# Antibody variants against a Mesorhizobium DUF2188 protein

Our target was the DUF2188 domain-containing protein from Mesorhizobium.

Target sequence: MPGDRFECLKEDSGNWMVWDHKGGAPAKLGGAELRGQDRHRAEIARDILRRIFRTNPDTTRSDPSDA

Starting Fv, numbered sequentially along each chain: VH: QVQLVQSGAEVKKPGASVKVSCKASGYTFTLYEINWMRQAPGQGLEWMGWIFPGVGVTKYADKFQGRVTFTLDTSISTAYMELSRLRSDDTAVYYCARSVSDSSYGLAYWGQGTLVTVSS VL: DVVMTQSPLSLPVTLGQPASISCRSSQSLVDDDGDNYLHWYLQKPGQSPQLLIYKASNRFSGVPDRFSGSGSGTDFTLKISRVEAEDVGVYYCMQSYTASSTFGQGTKLEIK

Every structure and every gain or loss in binding was computed, and none was checked by experiment.

## The CDR3 loops

We began with H:D102P, where H: and L: mark the antibody's heavy and light chains and target residues go without a prefix. H:Asp102 lay against the target's His40 and hydrogen-bonded to it, but also sat near the negative Glu43. The predicted effect was positive, and this candidate became the current lead. Proline rested on Ile44 instead. Removing the charge repulsion, and perhaps stiffening the loop, probably outweighed the lost hydrogen bond.

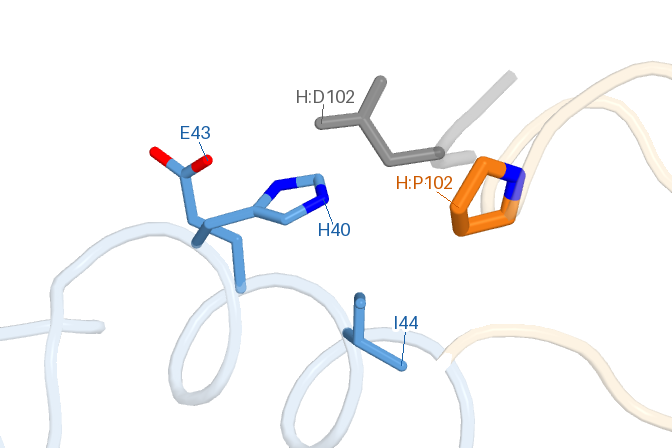
H:D102P near His40, Glu43 and Ile44, with the old side chain gray, the new one orange and target residues blue. These views use one predicted model apiece and draw its polar contacts as dashes; some don't hold up in repeat predictions, and the text doesn't count them.

Over in CDR-L3 came L:A99Y. The alanine touched Arg51 and Ile52, with a backbone-to-backbone hydrogen bond to Arg51 and another backbone bond to Thr55. The swap was computed to be strongly unfavorable. No reliable binding pose emerged, perhaps because a large ring was hard to fit where the two backbones met.

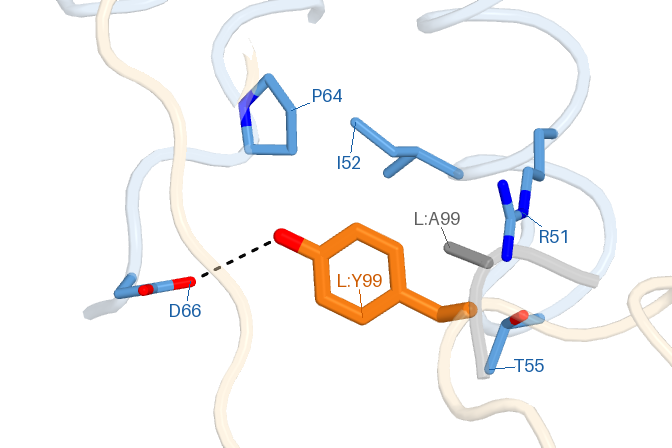
L:A99Y with the target's Arg51, Ile52 and Thr55.

## CDR-H1 and CDR-H2 along the target helix

The next candidate combined H:T30L, H:F52R and L:S96G. In the current lead, H:Thr30 hydrogen-bonded to Arg41, H:Phe52 covered Ile44 and Ile48, and L:Ser96 grazed Arg51. Together the swaps were predicted to be very harmful, and the complex could not be placed with confidence. An arginine against two isoleucines was a plausible cause, though none of the three swaps was tested alone.

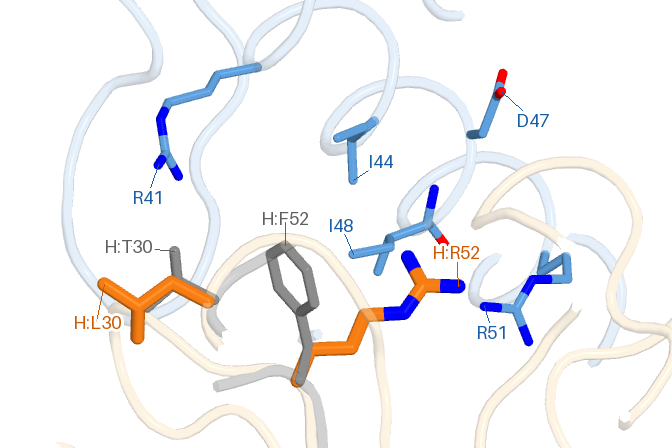
H:F52R and H:T30L laid onto the earlier design's pose, near Arg41, Ile44, Asp47, Ile48 and Arg51.

H:F52V changed only that phenylalanine over Ile44 and Ile48. Its predicted effect was negative. Valine kept Ile48 but lost Ile44, and several contacts shifted elsewhere. Being hydrophobic was apparently not enough without the reach of a ring.

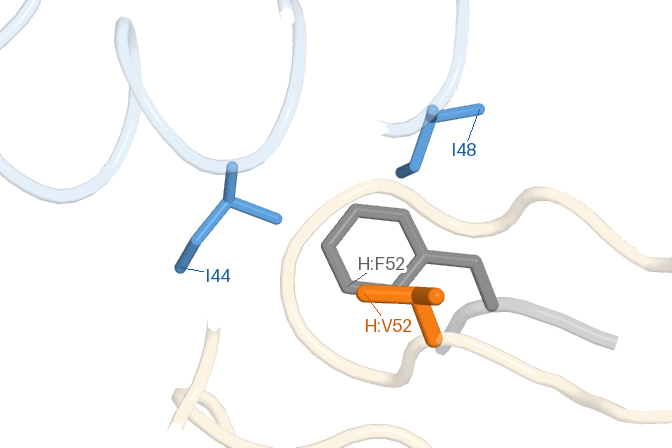
H:F52V beside the target's Ile44 and Ile48.

With H:E33D, we turned to the CDR-H1 glutamate that formed a salt bridge with Arg51. This was computed to be unfavorable. Aspartate held no lasting contact with the target, although L:Ser96 and L:Ser101 picked up hydrogen bonds to Arg51. The same charge on a side chain one carbon shorter probably could not span the gap.

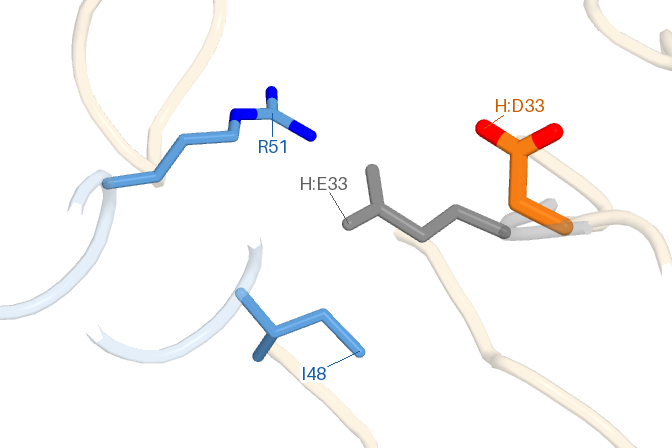
H:E33D with the target's Ile48 and Arg51.

## The two ends of the helix

L:T98Q replaced a CDR-L3 threonine that leaned on Arg54, just past the target helix. The prediction was strongly negative. With no dependable pose, there were no new contacts to explain why.

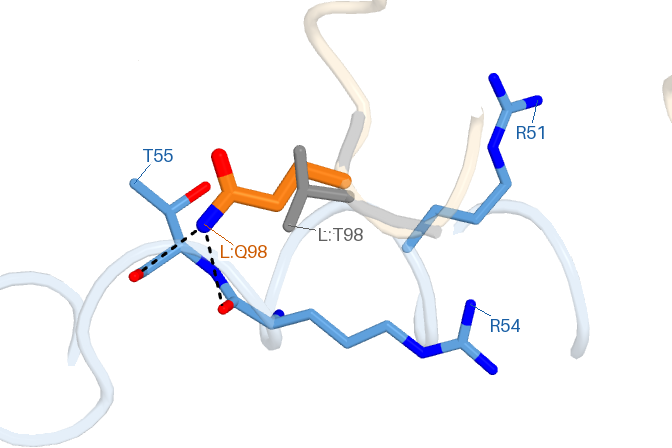
L:T98Q near the target's Arg51, Arg54 and Thr55.

Toward the helix's other end, H:P102Y exchanged the proline on Ile44 for tyrosine. That was predicted to be harmful. Yet tyrosine kept Ile44, reached His40 and hydrogen-bonded to Glu43, while H:Leu31 lost touch with Arg41. The added contacts did not explain the result, which suggested that proline's value lay in shaping the loop.

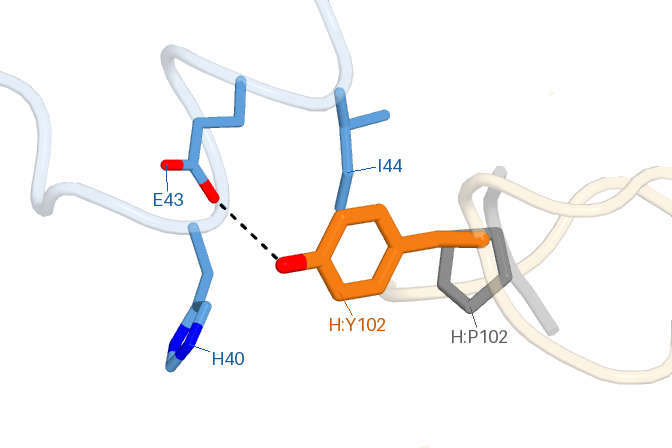
H:P102Y with the target's His40, Glu43 and Ile44.

## The isoleucine patch and Arg54

H:F52H put histidine in place of the CDR-H2 phenylalanine on Ile44 and Ile48. The swap was computed to be favorable and joined H:D102P in the current lead. Histidine kept both isoleucines, and H:Val55 gained Ile48, though H:Leu31 lost Arg41 and H:Trp50 lost Ile52. A smaller flat ring may have preserved the reach that valine lacked while letting the loop settle closer.

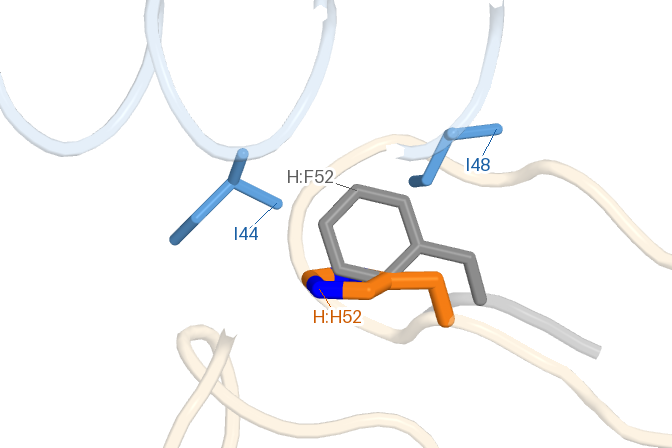
H:F52H against the target's Ile44 and Ile48.

Then came L:Y97E, at a CDR-L3 tyrosine that lay along Arg54 and made a backbone hydrogen bond with it. The predicted effect was large and negative, and no trustworthy pose remained. Glutamate offered the arginine an opposite charge, but that probably could not replace a broad aromatic surface.

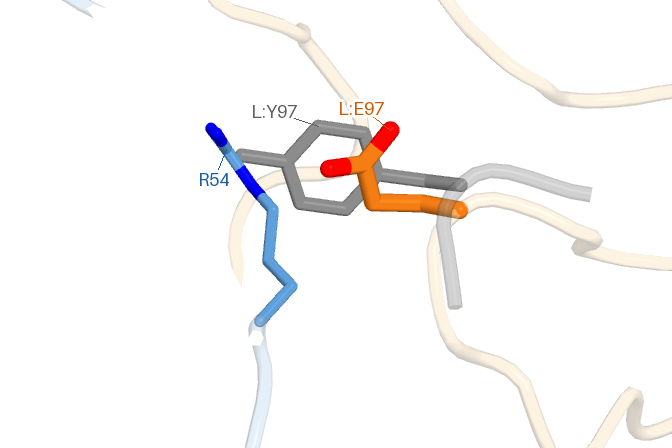
L:Y97E beside the target's Arg54.

Another candidate carried H:T30D, H:W50Q and H:H52I. By now H:Thr30 had no stable target contact, H:Trp50 only brushed Ile48 and Arg51, and H:His52 sat on Ile44 and Ile48. The set was computed to be highly unfavorable and left the binding pose uncertain. Removing two rings from CDR-H2 may have undone its fit to the helix, but the blame could not be divided.

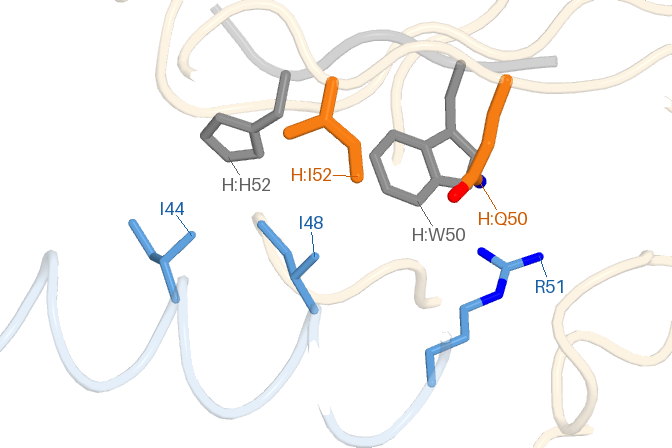
H:H52I and H:W50Q with the target's Ile44, Ile48 and Arg51.

L:T98D brought us back to the threonine against Arg54. It was predicted to be very harmful. Aspartate merely skimmed Arg51, Arg54 and Thr55, while H:Trp50 gained contact with Arg51. Since glutamine had also fared badly, threonine's compact, branched shape seemed to matter more than polarity or charge.

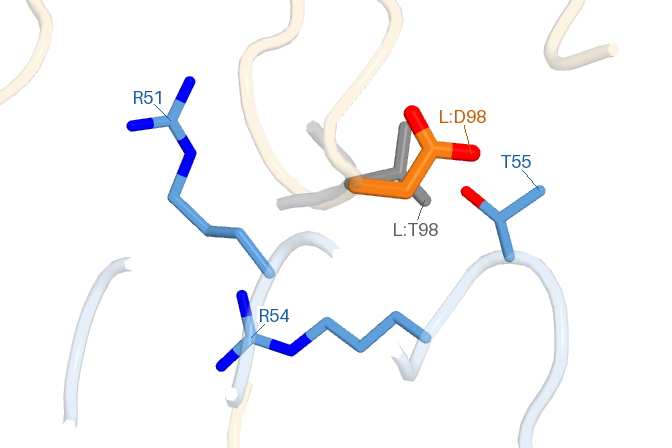
L:T98D near the target's Arg51, Arg54 and Thr55.

H:L31V, H:S103I and L:Y97R arrived together. H:Leu31 had lightly touched Arg41 and Ile44, H:Ser103 had just reached Asp47, and L:Tyr97 had held Arg54. The computed effect was strongly negative, with no convincing pose. Setting an arginine opposite Arg54 could have added repulsion to the loss of the ring, although the heavy-chain swaps may also have contributed.

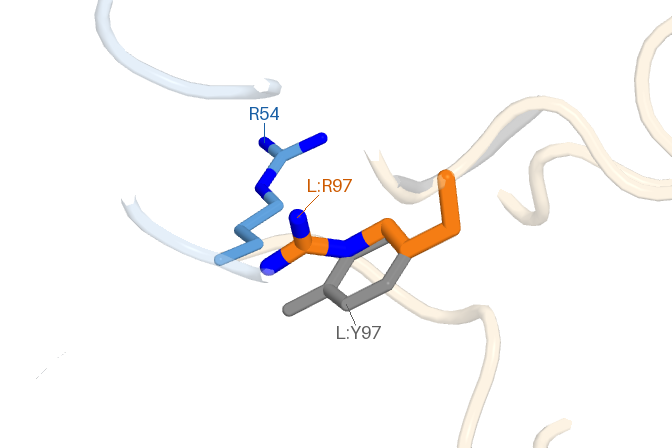
L:Y97R laid onto the earlier design's pose, beside the target's Arg54.

## The helix face and its flanking loops

In H:P102W, tryptophan replaced the CDR-H3 proline resting on Ile44. The swap was computed to be unfavorable. The new ring touched both His40 and Ile44, so lost contact was no explanation. As with tyrosine, extra surface seemed a poor trade for proline's constrained backbone.

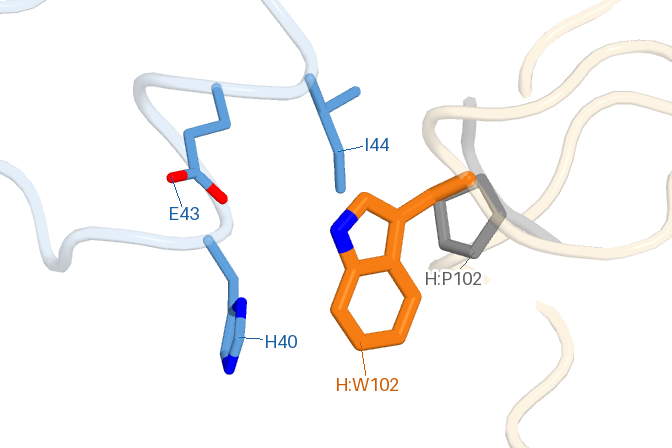
H:P102W with the target's His40, Glu43 and Ile44.

Next we had H:V55F in CDR-H2, with L:D32I and L:Y37F in CDR-L1. H:Val55 touched Leu29 and Ile48, L:Asp32 sat near the like-charged Asp4, and L:Tyr37 grazed Arg54. The combination was predicted to be very helpful, and all three swaps entered the current lead.

H:Phe55 now spread across Leu29, Arg41, Ile44, Ala45 and Ile48. L:Ile32 rested against Asp4, while L:Phe37 still made only glancing contact with Arg54. Elsewhere, H:Ser103 settled on Asp47 with a hydrogen bond, H:Trp50 met Arg51, and H:His52 gave up Ile44. Fuller coverage of a mostly hydrophobic patch and relief of charge repulsion were both likely contributors, but no candidate separated them.

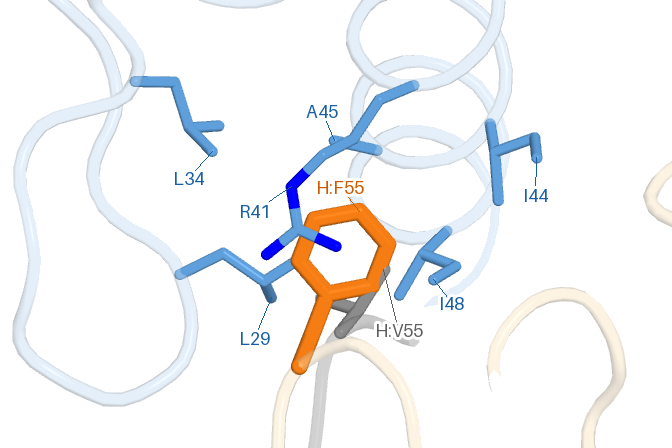
H:V55F among the target's Leu29, Leu34, Arg41, Ile44, Ala45 and Ile48.

H:W50Y altered the CDR-H2 tryptophan that now lay against Arg51 and Ile52. Here the predicted effect was negative. Tyrosine scarcely reached Ile52 and lost Arg51, although L:Ser96 gained a backbone hydrogen bond to that arginine. The smaller ring probably could not cover the same stretch of helix.

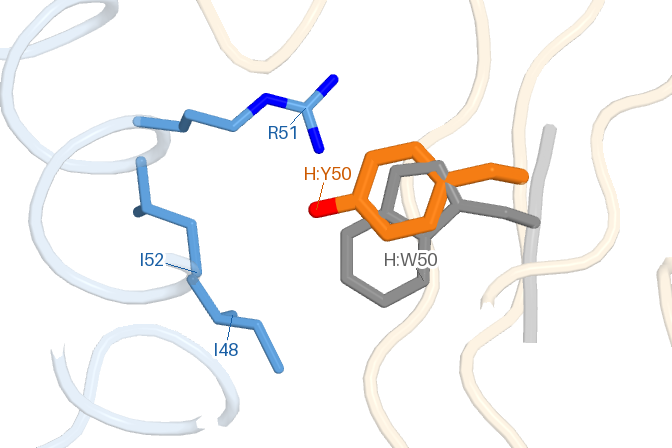
H:W50Y with the target's Ile48, Arg51 and Ile52.

A further candidate joined H:H52Y, H:S103H and L:A99Y. H:His52 touched Ile48, H:Ser103 hydrogen-bonded to Asp47, and L:Ala99 sat against Arg51 and Ile52. The trio was predicted to be harmful.

H:Tyr52 kept Ile48, and H:His103 kept the Asp47 bond while reaching Glu43 and Ile44. L:Tyr99 found a place on Ile52 this time, but lost Arg51 and the bond between their backbones. That loss may have outweighed new backbone bonds to Arg51 from L:Ser96 and L:Thr98. This reading agreed with the earlier result for L:A99Y alone, but did not clear the other swaps.

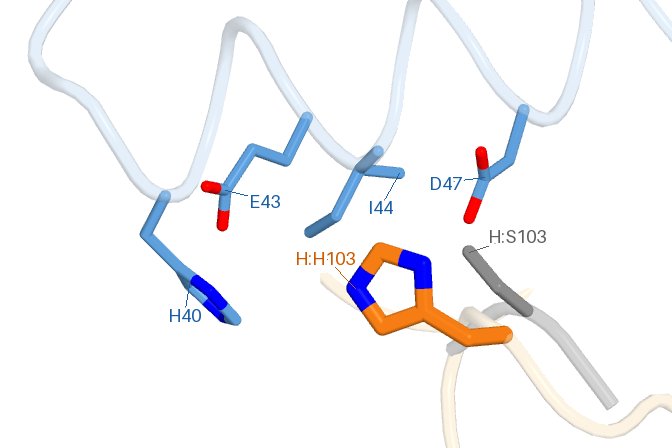
H:S103H near the target's His40, Glu43, Ile44 and Asp47.

## The whole interface

The best design carried H:F52H, H:V55F, H:D102P, L:D32I and L:Y37F. Its predicted binding was far better than that of the start, and its interface was modelled with confidence.

Final sequences: VH: QVQLVQSGAEVKKPGASVKVSCKASGYTFTLYEINWMRQAPGQGLEWMGWIHPGFGVTKYADKFQGRVTFTLDTSISTAYMELSRLRSDDTAVYYCARSVSPSSYGLAYWGQGTLVTVSS VL: DVVMTQSPLSLPVTLGQPASISCRSSQSLVDIDGDNFLHWYLQKPGQSPQLLIYKASNRFSGVPDRFSGSGSGTDFTLKISRVEAEDVGVYYCMQSYTASSTFGQGTKLEIK

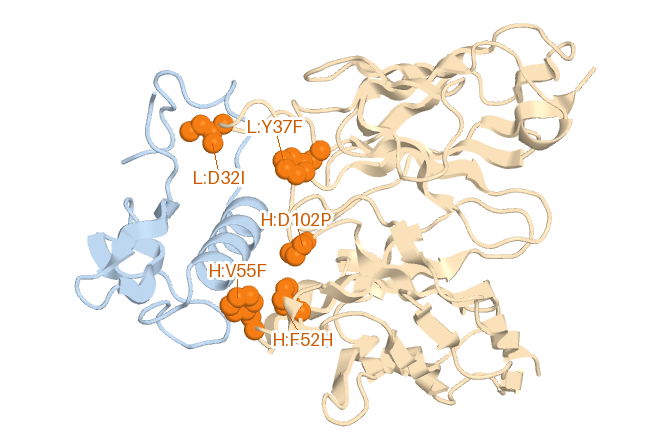
The final complex, with the target pale blue, the binder pale orange and side chains that differ from the start as orange spheres.

So what did this target want from a binder? Over Leu29 and the helix's isoleucines, the predictions favored rings in CDR-H2: H:Trp50, H:His52 and, as part of a combined change, H:Phe55. Around Arg51, they favored an acid with the reach of H:Glu33 and a small residue, L:Ala99, where the backbones paired. H:Tyr105 also held Arg51, though it was never varied.

At Arg54, the predictions preferred the aromatic L:Tyr97 and compact L:Thr98, while the untested L:Asp31 and L:Asp33 formed salt bridges with Arg54 and Arg50, respectively. Beside Ile44, they preferred H:Pro102 to an acid or a large aromatic ring.

They argued against acids near Glu43 and probably Asp4, against shortening H:Glu33 or shrinking H:Trp50, and against giving up close packing on Arg54 merely to offer it an opposite charge.